Biochemist: A leucine on a helix of this Streptosporangiaceae ester cyclase sits where our minibinder's first helix meets its strand.

The target: MDGRAEAQHRSMPTMTQRLLRLWERPLDGDAEAAFREVYADPVRVNGALLPVSGLVERARALHTAYEGRVTELVDEIETPGRLVVGFRMRARHTGPLQTPLGTVPPTGREVVIRVTDILTVEDGMITDIWMVADELGLLLQLDAVRAAEGVR

The starting binder: SEEPTPEEIQASDFFQNLFVNLAAAAPEALGDDPDAIDRFASMTAAEQRDVLKELLSDDEDSAFGKYFHLRIQ

Folding the sequences together gives this model.
């Protein structure tokens, strides 16, 4: 086995690595163009079509609410046309977090959010996202939802 | 009645995720209603928001109030 060919192959960014870079890097320049290099426009998200501008808005919200975001990969399964990624997002909540239930003012708290993505990839582009995030767990960590006494 | 906006799609996804998690964390709050999740999913984002705010109030009669309270406006 040629060591240079193997090293070159292993240094090429995987779809997972491209996604991590895209979501973590600052949103300077033409963010929609950067997202369209990876995502179809529109892309299906949990059964509904969303324009790429909607994904950019989600990324902007993350950059506003959190500092020091780190994605810890738990598992990654890739087959032709499909990518499944399980991960934890760790961050510090240092800015306002906009939620559909209201704004959570910065708490300074460190949070861990567990996420699973099931991605459909066609012609090198993500066309479908089925994702689950632990939204209740996040809101509990931020004290935006409080467990009543005795609830585990 | 128009197609939902990207904002409404995002909000509905958040509300449905939260509702499912609350139902899993406190299943007795929904009783034996096998259609509760599907019925919630069929609502508009605005209806879902109103339902969740009511269900998470700290009123003794709220469905989730014995288990969880919303603390944001």
């Amino acid at each position: 086995m040629d060591g240079r060919a193997e090293a070159q192959h292993r240094s090429m960014p995987t779809m997972t690595q491209r996604l991590l870079r895209l979501w973590e890097r600052p949103l300077d320049g033409d963010a929609e163009a950067a997202f369209r290099e990876v995502y179809a426009d529109p892309v299906r998200v949990n059964g509904a079509l969303l324009p790429v501008s909607g994904l950019v808005e989600r990324a902007r919200a993350l950059h506003t609410a959190y500092e020091g975001r780190v994605t810890e990969l738990v598992d990654e399964i890739e087959t032709p046309g499909r990518l499944v990624v399980g991960f934890r997002m760790r961050a510090r909540h240092t800015g306002p977090l906009q939620t559909p239930l209201g704004t959570v003012p910065p708490t300074g708290r460190e949070v861990v959010i567990r996420v699973t993505d099931i991605l459909t990839v066609e012609d090198g582009m993500i066309t479908d996202i089925w994702m689950v995030a632990d939204e209740l767990g996040l809101l509990l960590q931020l004290d935006a939802v409080r467990a009543a006494e005795g609830v585990r | 009645s128009e197609e939902p906006t990207p904002e409404e799609i995002q909000a509905s996804d958040f509300f449905q995720n939260l509702f499912v998690n609350l139902a899993a964390a406190a299943p007795e709050a929904l009783g034996d209603d096998p259609d509760a999740i599907d019925r919630f999913a069929s609502m508009t984002a605005a209806e879902q928001r109103d339902v969740l705010k009511e269900l998470l109030s700290d009123d003794e009669d709220s469905a989730f109030g014995k288990y969880f309270h919303l603390r944001i406006q």

How are the candidates judged?

Structural biologist: Structures and outcomes alike are computed, not measured. Each candidate is compared with the incumbent, the best design so far. Swaps are in the binder, and the partners I name, including that leucine, L136, are the target's.

Biochemist: What does R71E do?

Structural biologist: R71 forms a salt bridge with D143 but lies near the like-charged R146. The swap is predicted to improve binding greatly and becomes the incumbent. E71 keeps the backbone hydrogen bond to A144 and pairs with R146; relief of the repulsion probably helps.

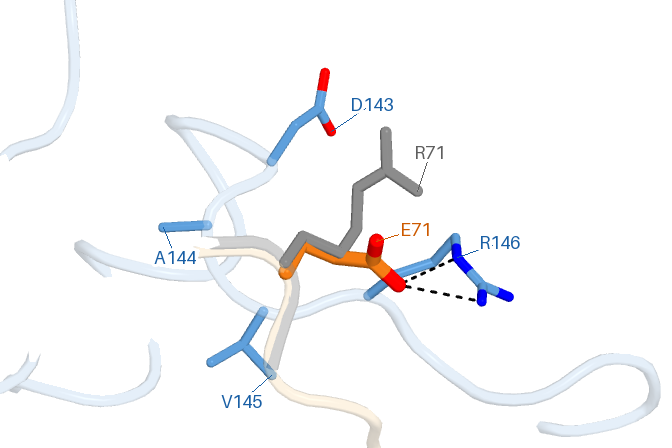
R71E beside D143, A144 and R146, with the old side chain gray, the new one orange and target residues blue. Each close-up shows one of several predicted models, with close polar atoms joined by dashes; a bond that most other predictions lack is treated as absent in the text.

Biochemist: And Q10H+F15L?

Structural biologist: Q10 touches L50 and hydrogen-bonds to the G54 backbone, while F15 rests on P100 and L101. The pair ranks better and is carried forward. L15 keeps the same partners, and H10 adds a hydrogen bond to R58. That bond may help, though neither swap is isolated.

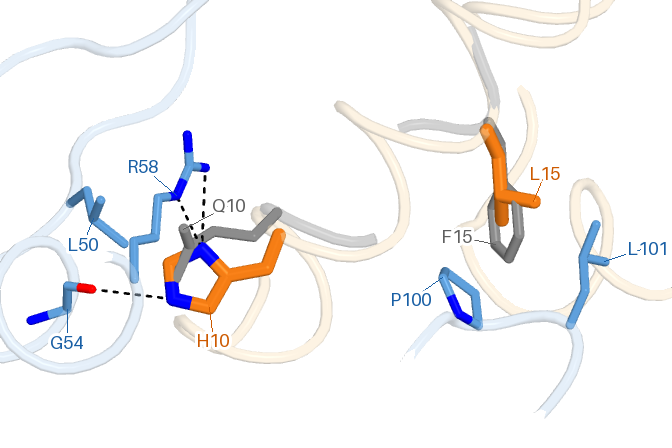
Q10H+F15L with L50, G54, R58, P100 and L101.

Biochemist: What about A25V+Q73W?

Structural biologist: A25 only grazes L136, and Q73 brushes L101, G102 and T103. This candidate is predicted to bind worse. Both new side chains remain peripheral, so the contacts don't explain why.

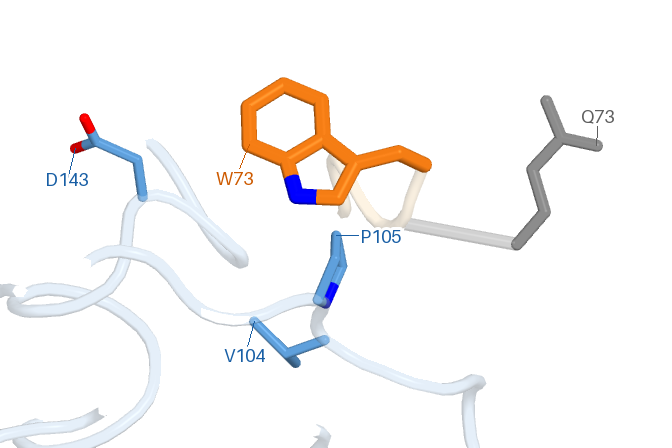
Q73W near V104, P105 and D143, with the old binder laid onto the new pose.

Biochemist: How does A11G+F14I fare?

Structural biologist: A11 meets P100, and F14 lies against T99, P100, E135 and L139. The ranking hardly moves, so the incumbent stays. G11 largely releases P100, and I14 retains only P100 and E135, suggesting some tolerance for smaller side chains.

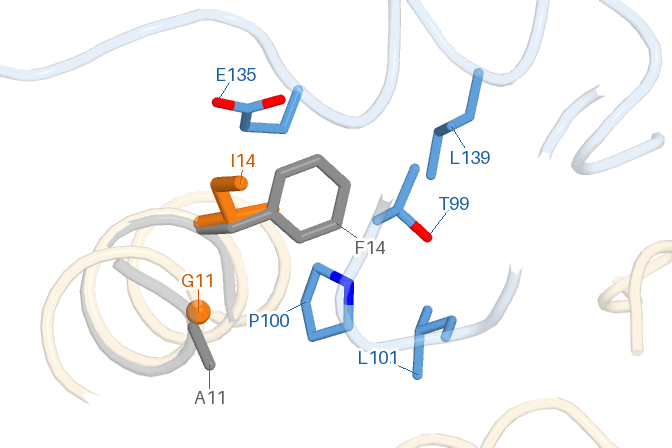
A11G+F14I beside T99, P100, E135 and L139.

Biochemist: Take N21R+F68W.

Structural biologist: N21 touches D134 and L136 and hydrogen-bonds to the backbone of E135 and L136. F68 nestles among L136, L140, V145 and A147. Together the swaps are predicted to impair binding. R21 trades those bonds for a salt bridge with D134, and W68, perhaps too bulky, keeps only A147. Either loss could be responsible.

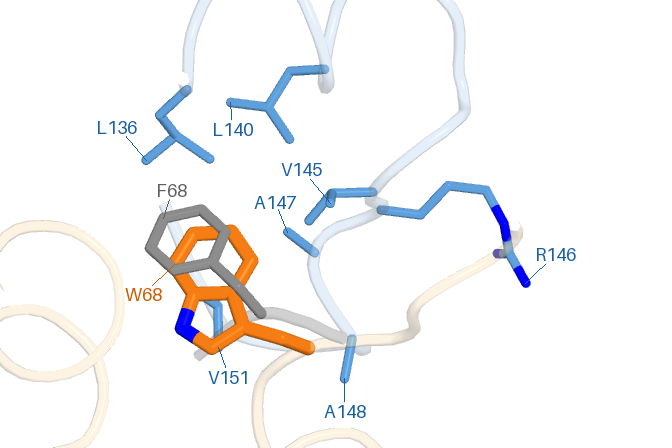
F68W with L136, L140, V145 and A147.

Biochemist: What happens with D13I+E71I?

Structural biologist: D13 hydrogen-bonds to N46 and pairs with R58, while E71 lies along A144, V145 and R146. Predicted binding is about the same, and neither swap is kept. I13 meets V145's distant counterpart on another strand, V45, and I71 preserves the backbone bond to A144. Losing the arginine at binder position 71 may therefore matter more than gaining an acid.

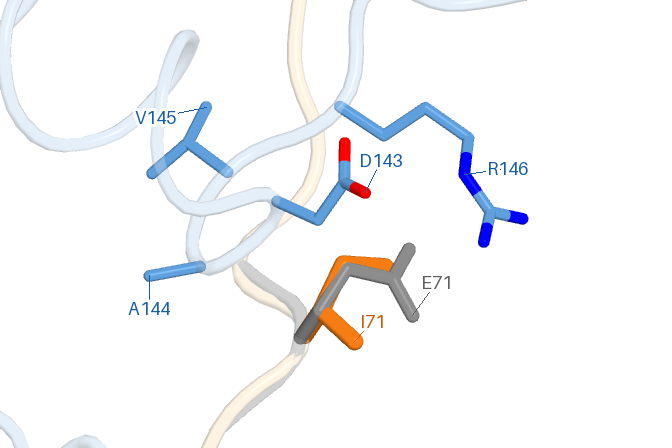
E71I alongside A144, V145 and R146.

Biochemist: And L18I+L22F?

Structural biologist: Both leucines contact L136, and L18 also reaches E135 and L139. The result ranks far worse. I18 loses L139, F22 adds V145, and binder N21 loses its bond to the E135 backbone. The altered shapes may disturb how the helix sits.

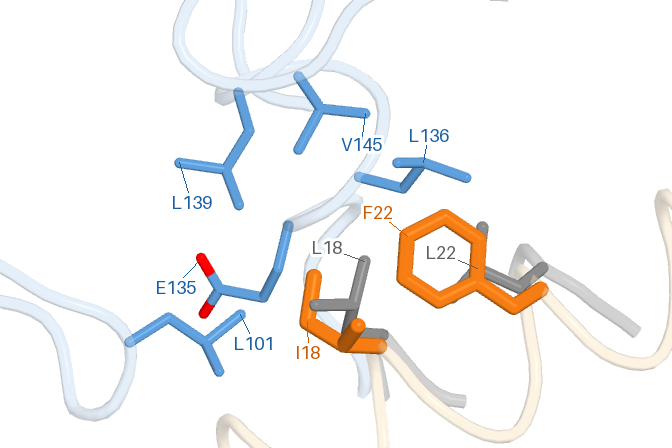
L18I+L22F around E135, L136, L139 and V145.

Biochemist: What does P6E do?

Structural biologist: P6, early in the first helix, leans on L50 and P51. The candidate ranks level with the incumbent, which stays. E6 keeps both partners and adds a hydrogen bond to S53, perhaps worth little where water competes.

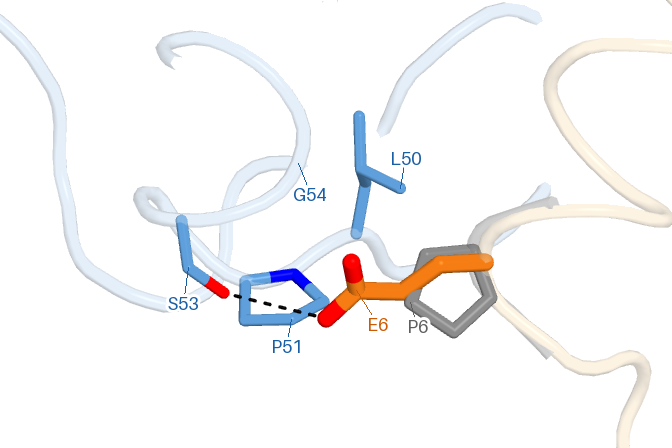
P6E near L50, P51 and S53.

Biochemist: How about L18I+Q73L?

Structural biologist: L18 sits against E135, L136 and L139, while Q73 skims L101 through T103. Binding is predicted to be worse. L73 makes no lasting contact, and I18 keeps its partners. Isoleucine branches near the backbone and may suit this helix less well, but the contacts give no clear answer.

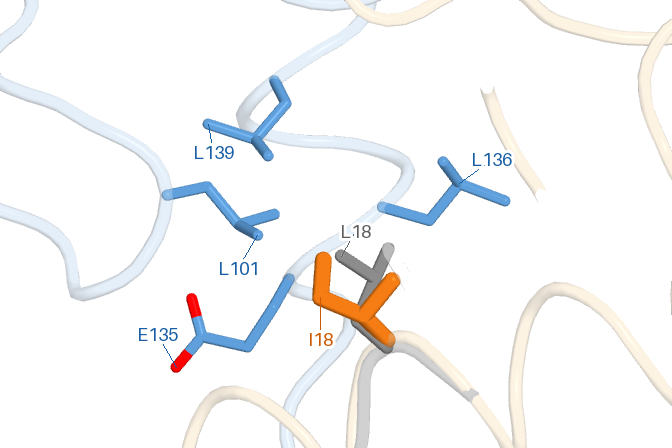
L18I with L101, E135, L136 and L139.

Biochemist: Consider N21L+Y67W.

Structural biologist: N21 bonds to the E135 and L136 backbone; Y67 touches V151 and shares a backbone bond with A148. This pair ranks worse. W67 preserves those contacts, whereas leucine's side chain cannot hydrogen-bond, making position 21 the likelier cause.

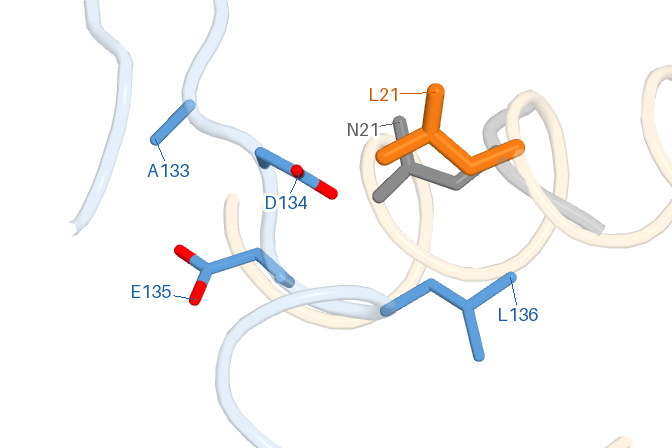
N21L next to D134, E135 and L136.

Biochemist: What of L22I+F68L?

Structural biologist: L22 and F68 converge on L136, with F68 also covering L140, V145 and A147. The swaps are predicted to impair binding severely. I22 hardly reaches L136, and L68 holds only V145, probably leaving this hydrophobic patch poorly covered.

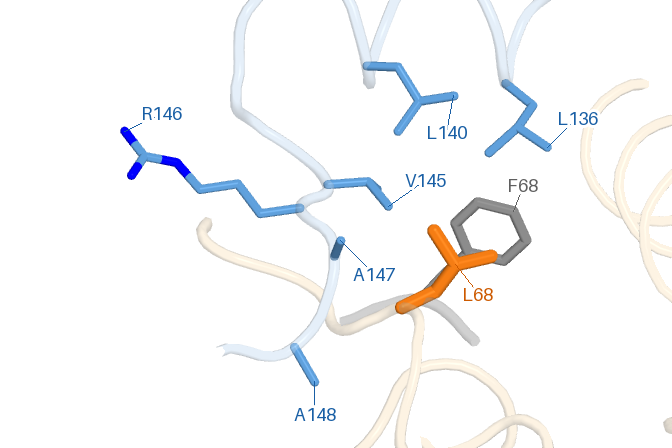
F68L with L136, L140, V145 and A147.

Biochemist: And H10N+L18A?

Structural biologist: H10 touches L50 and bonds to G54 and R58, while L18 contacts E135, L136 and L139. Little changes in the ranking, and the incumbent remains. N10 keeps both hydrogen bonds, but A18 loses nearly all contact. Bulk at position 18 thus seems dispensable, so any trouble with isoleucine is more plausibly about shape.

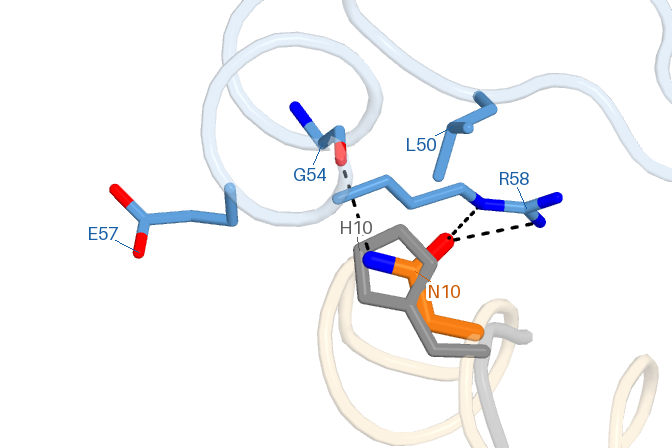
H10N beside L50, G54 and R58.

Biochemist: What does D13Q do?

Structural biologist: D13 engages N46 and R58. Predicted binding is essentially unchanged, so the swap is not kept. Q13 gives up both partners for M131, suggesting that the aspartate's polar contacts contribute little overall.

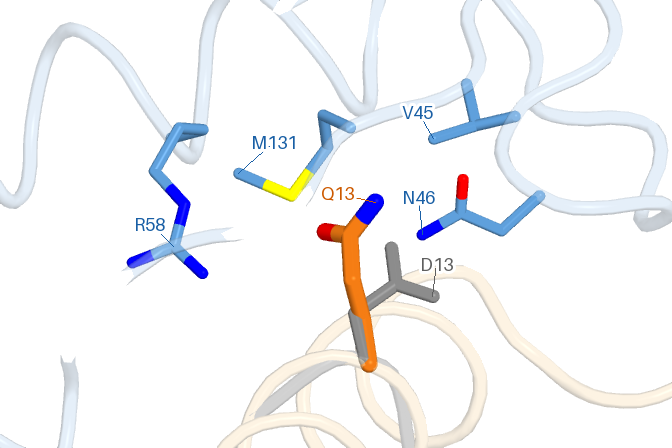
D13Q with N46, R58 and M131.

Biochemist: How does D13I+H69K fare?

Structural biologist: D13 has those same partners, and H69, on the strand, touches A148 and shares a backbone bond with R146. This candidate is predicted to bind better and becomes the incumbent. I13 settles against V45, while K69 keeps the backbone bond but loses A148. The contacts don't clearly explain the gain, and neither swap is tested alone.

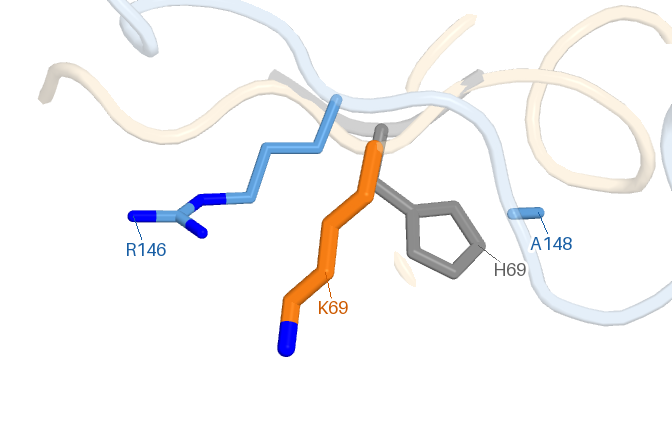
H69K near R146 and A148.

Biochemist: What about N21Q+K53Q?

Structural biologist: N21 bonds to the E135 and L136 backbone, and K53, on the third helix, rests on L101. The pair ranks about the same and is set aside. Q53 drifts from L101, but Q21 keeps both bonds and adds another to the A133 backbone. A slightly longer amide apparently serves too.

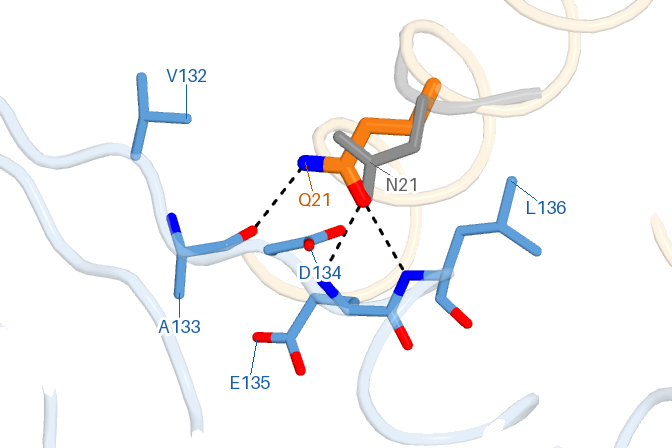
N21Q with A133, D134, E135 and L136.

Biochemist: And N21L alone?

Structural biologist: N21 again offers its amide to that backbone. The swap is predicted to impair binding. L21 still touches D134 and L136 but loses the hydrogen bonds. With nothing else swapped, this supports the inference that those bonds matter.

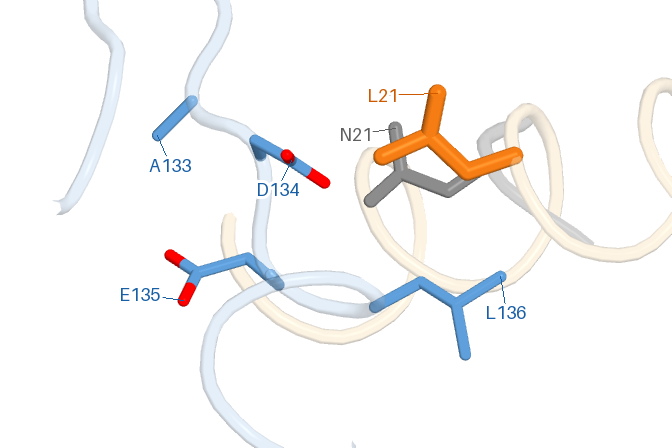
N21L against D134, E135 and L136.

Biochemist: What happens with L22I+L70M?

Structural biologist: L22 contacts L136, and L70 only brushes L101, A144 and V145. It ranks worse. I22 still meets L136, and M70 lies closer against L101, so the contacts leave the decline unexplained. Every candidate replacing L22 ranks lower, though always with a second swap.

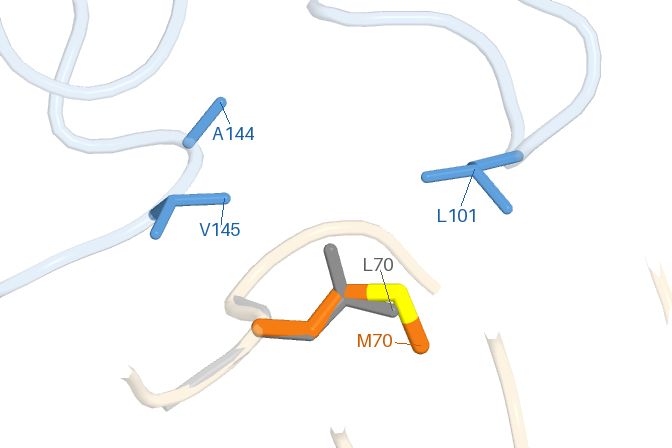
L70M near L101, A144 and V145.

Biochemist: Which design comes out best?

Structural biologist: The one carrying Q10H+D13I+F15L+H69K+R71E. It ranks far better than the start, with a confidently predicted interface.

Its sequence: SEEPTPEEIHASIFLQNLFVNLAAAAPEALGDDPDAIDRFASMTAAEQRDVLKELLSDDEDSAFGKYFKLEIQ

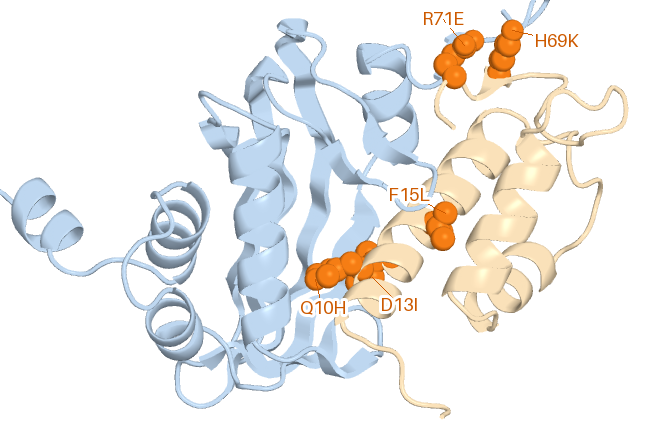
The final complex, with the target pale blue, the binder pale orange and side chains that differ from the start as orange spheres.

Biochemist: So what does this target want from a binder?

Structural biologist: The predictions favor covering the hydrophobic patch around target L136 with binder L22 and F68, and offering an amide at binder position 21 to the backbone of target E135 and L136. Binder positions 67, 69 and 71 pair through their backbones with target A148, R146 and A144, and position 71 suits glutamate or, apparently, isoleucine. A hydrogen-bonding side chain fits position 10, facing target G54 and R58, while hydrophobic residues at 14, 15 and 72 cover the target loop around P100 and L101. Positions 6 and 13 look permissive.

The clearest things to avoid are arginine at 71, beside target R146, and leucine at 21. On evidence from paired swaps only, the predictions also disfavor isoleucine at 18, replacing L22, and making F68 larger or smaller.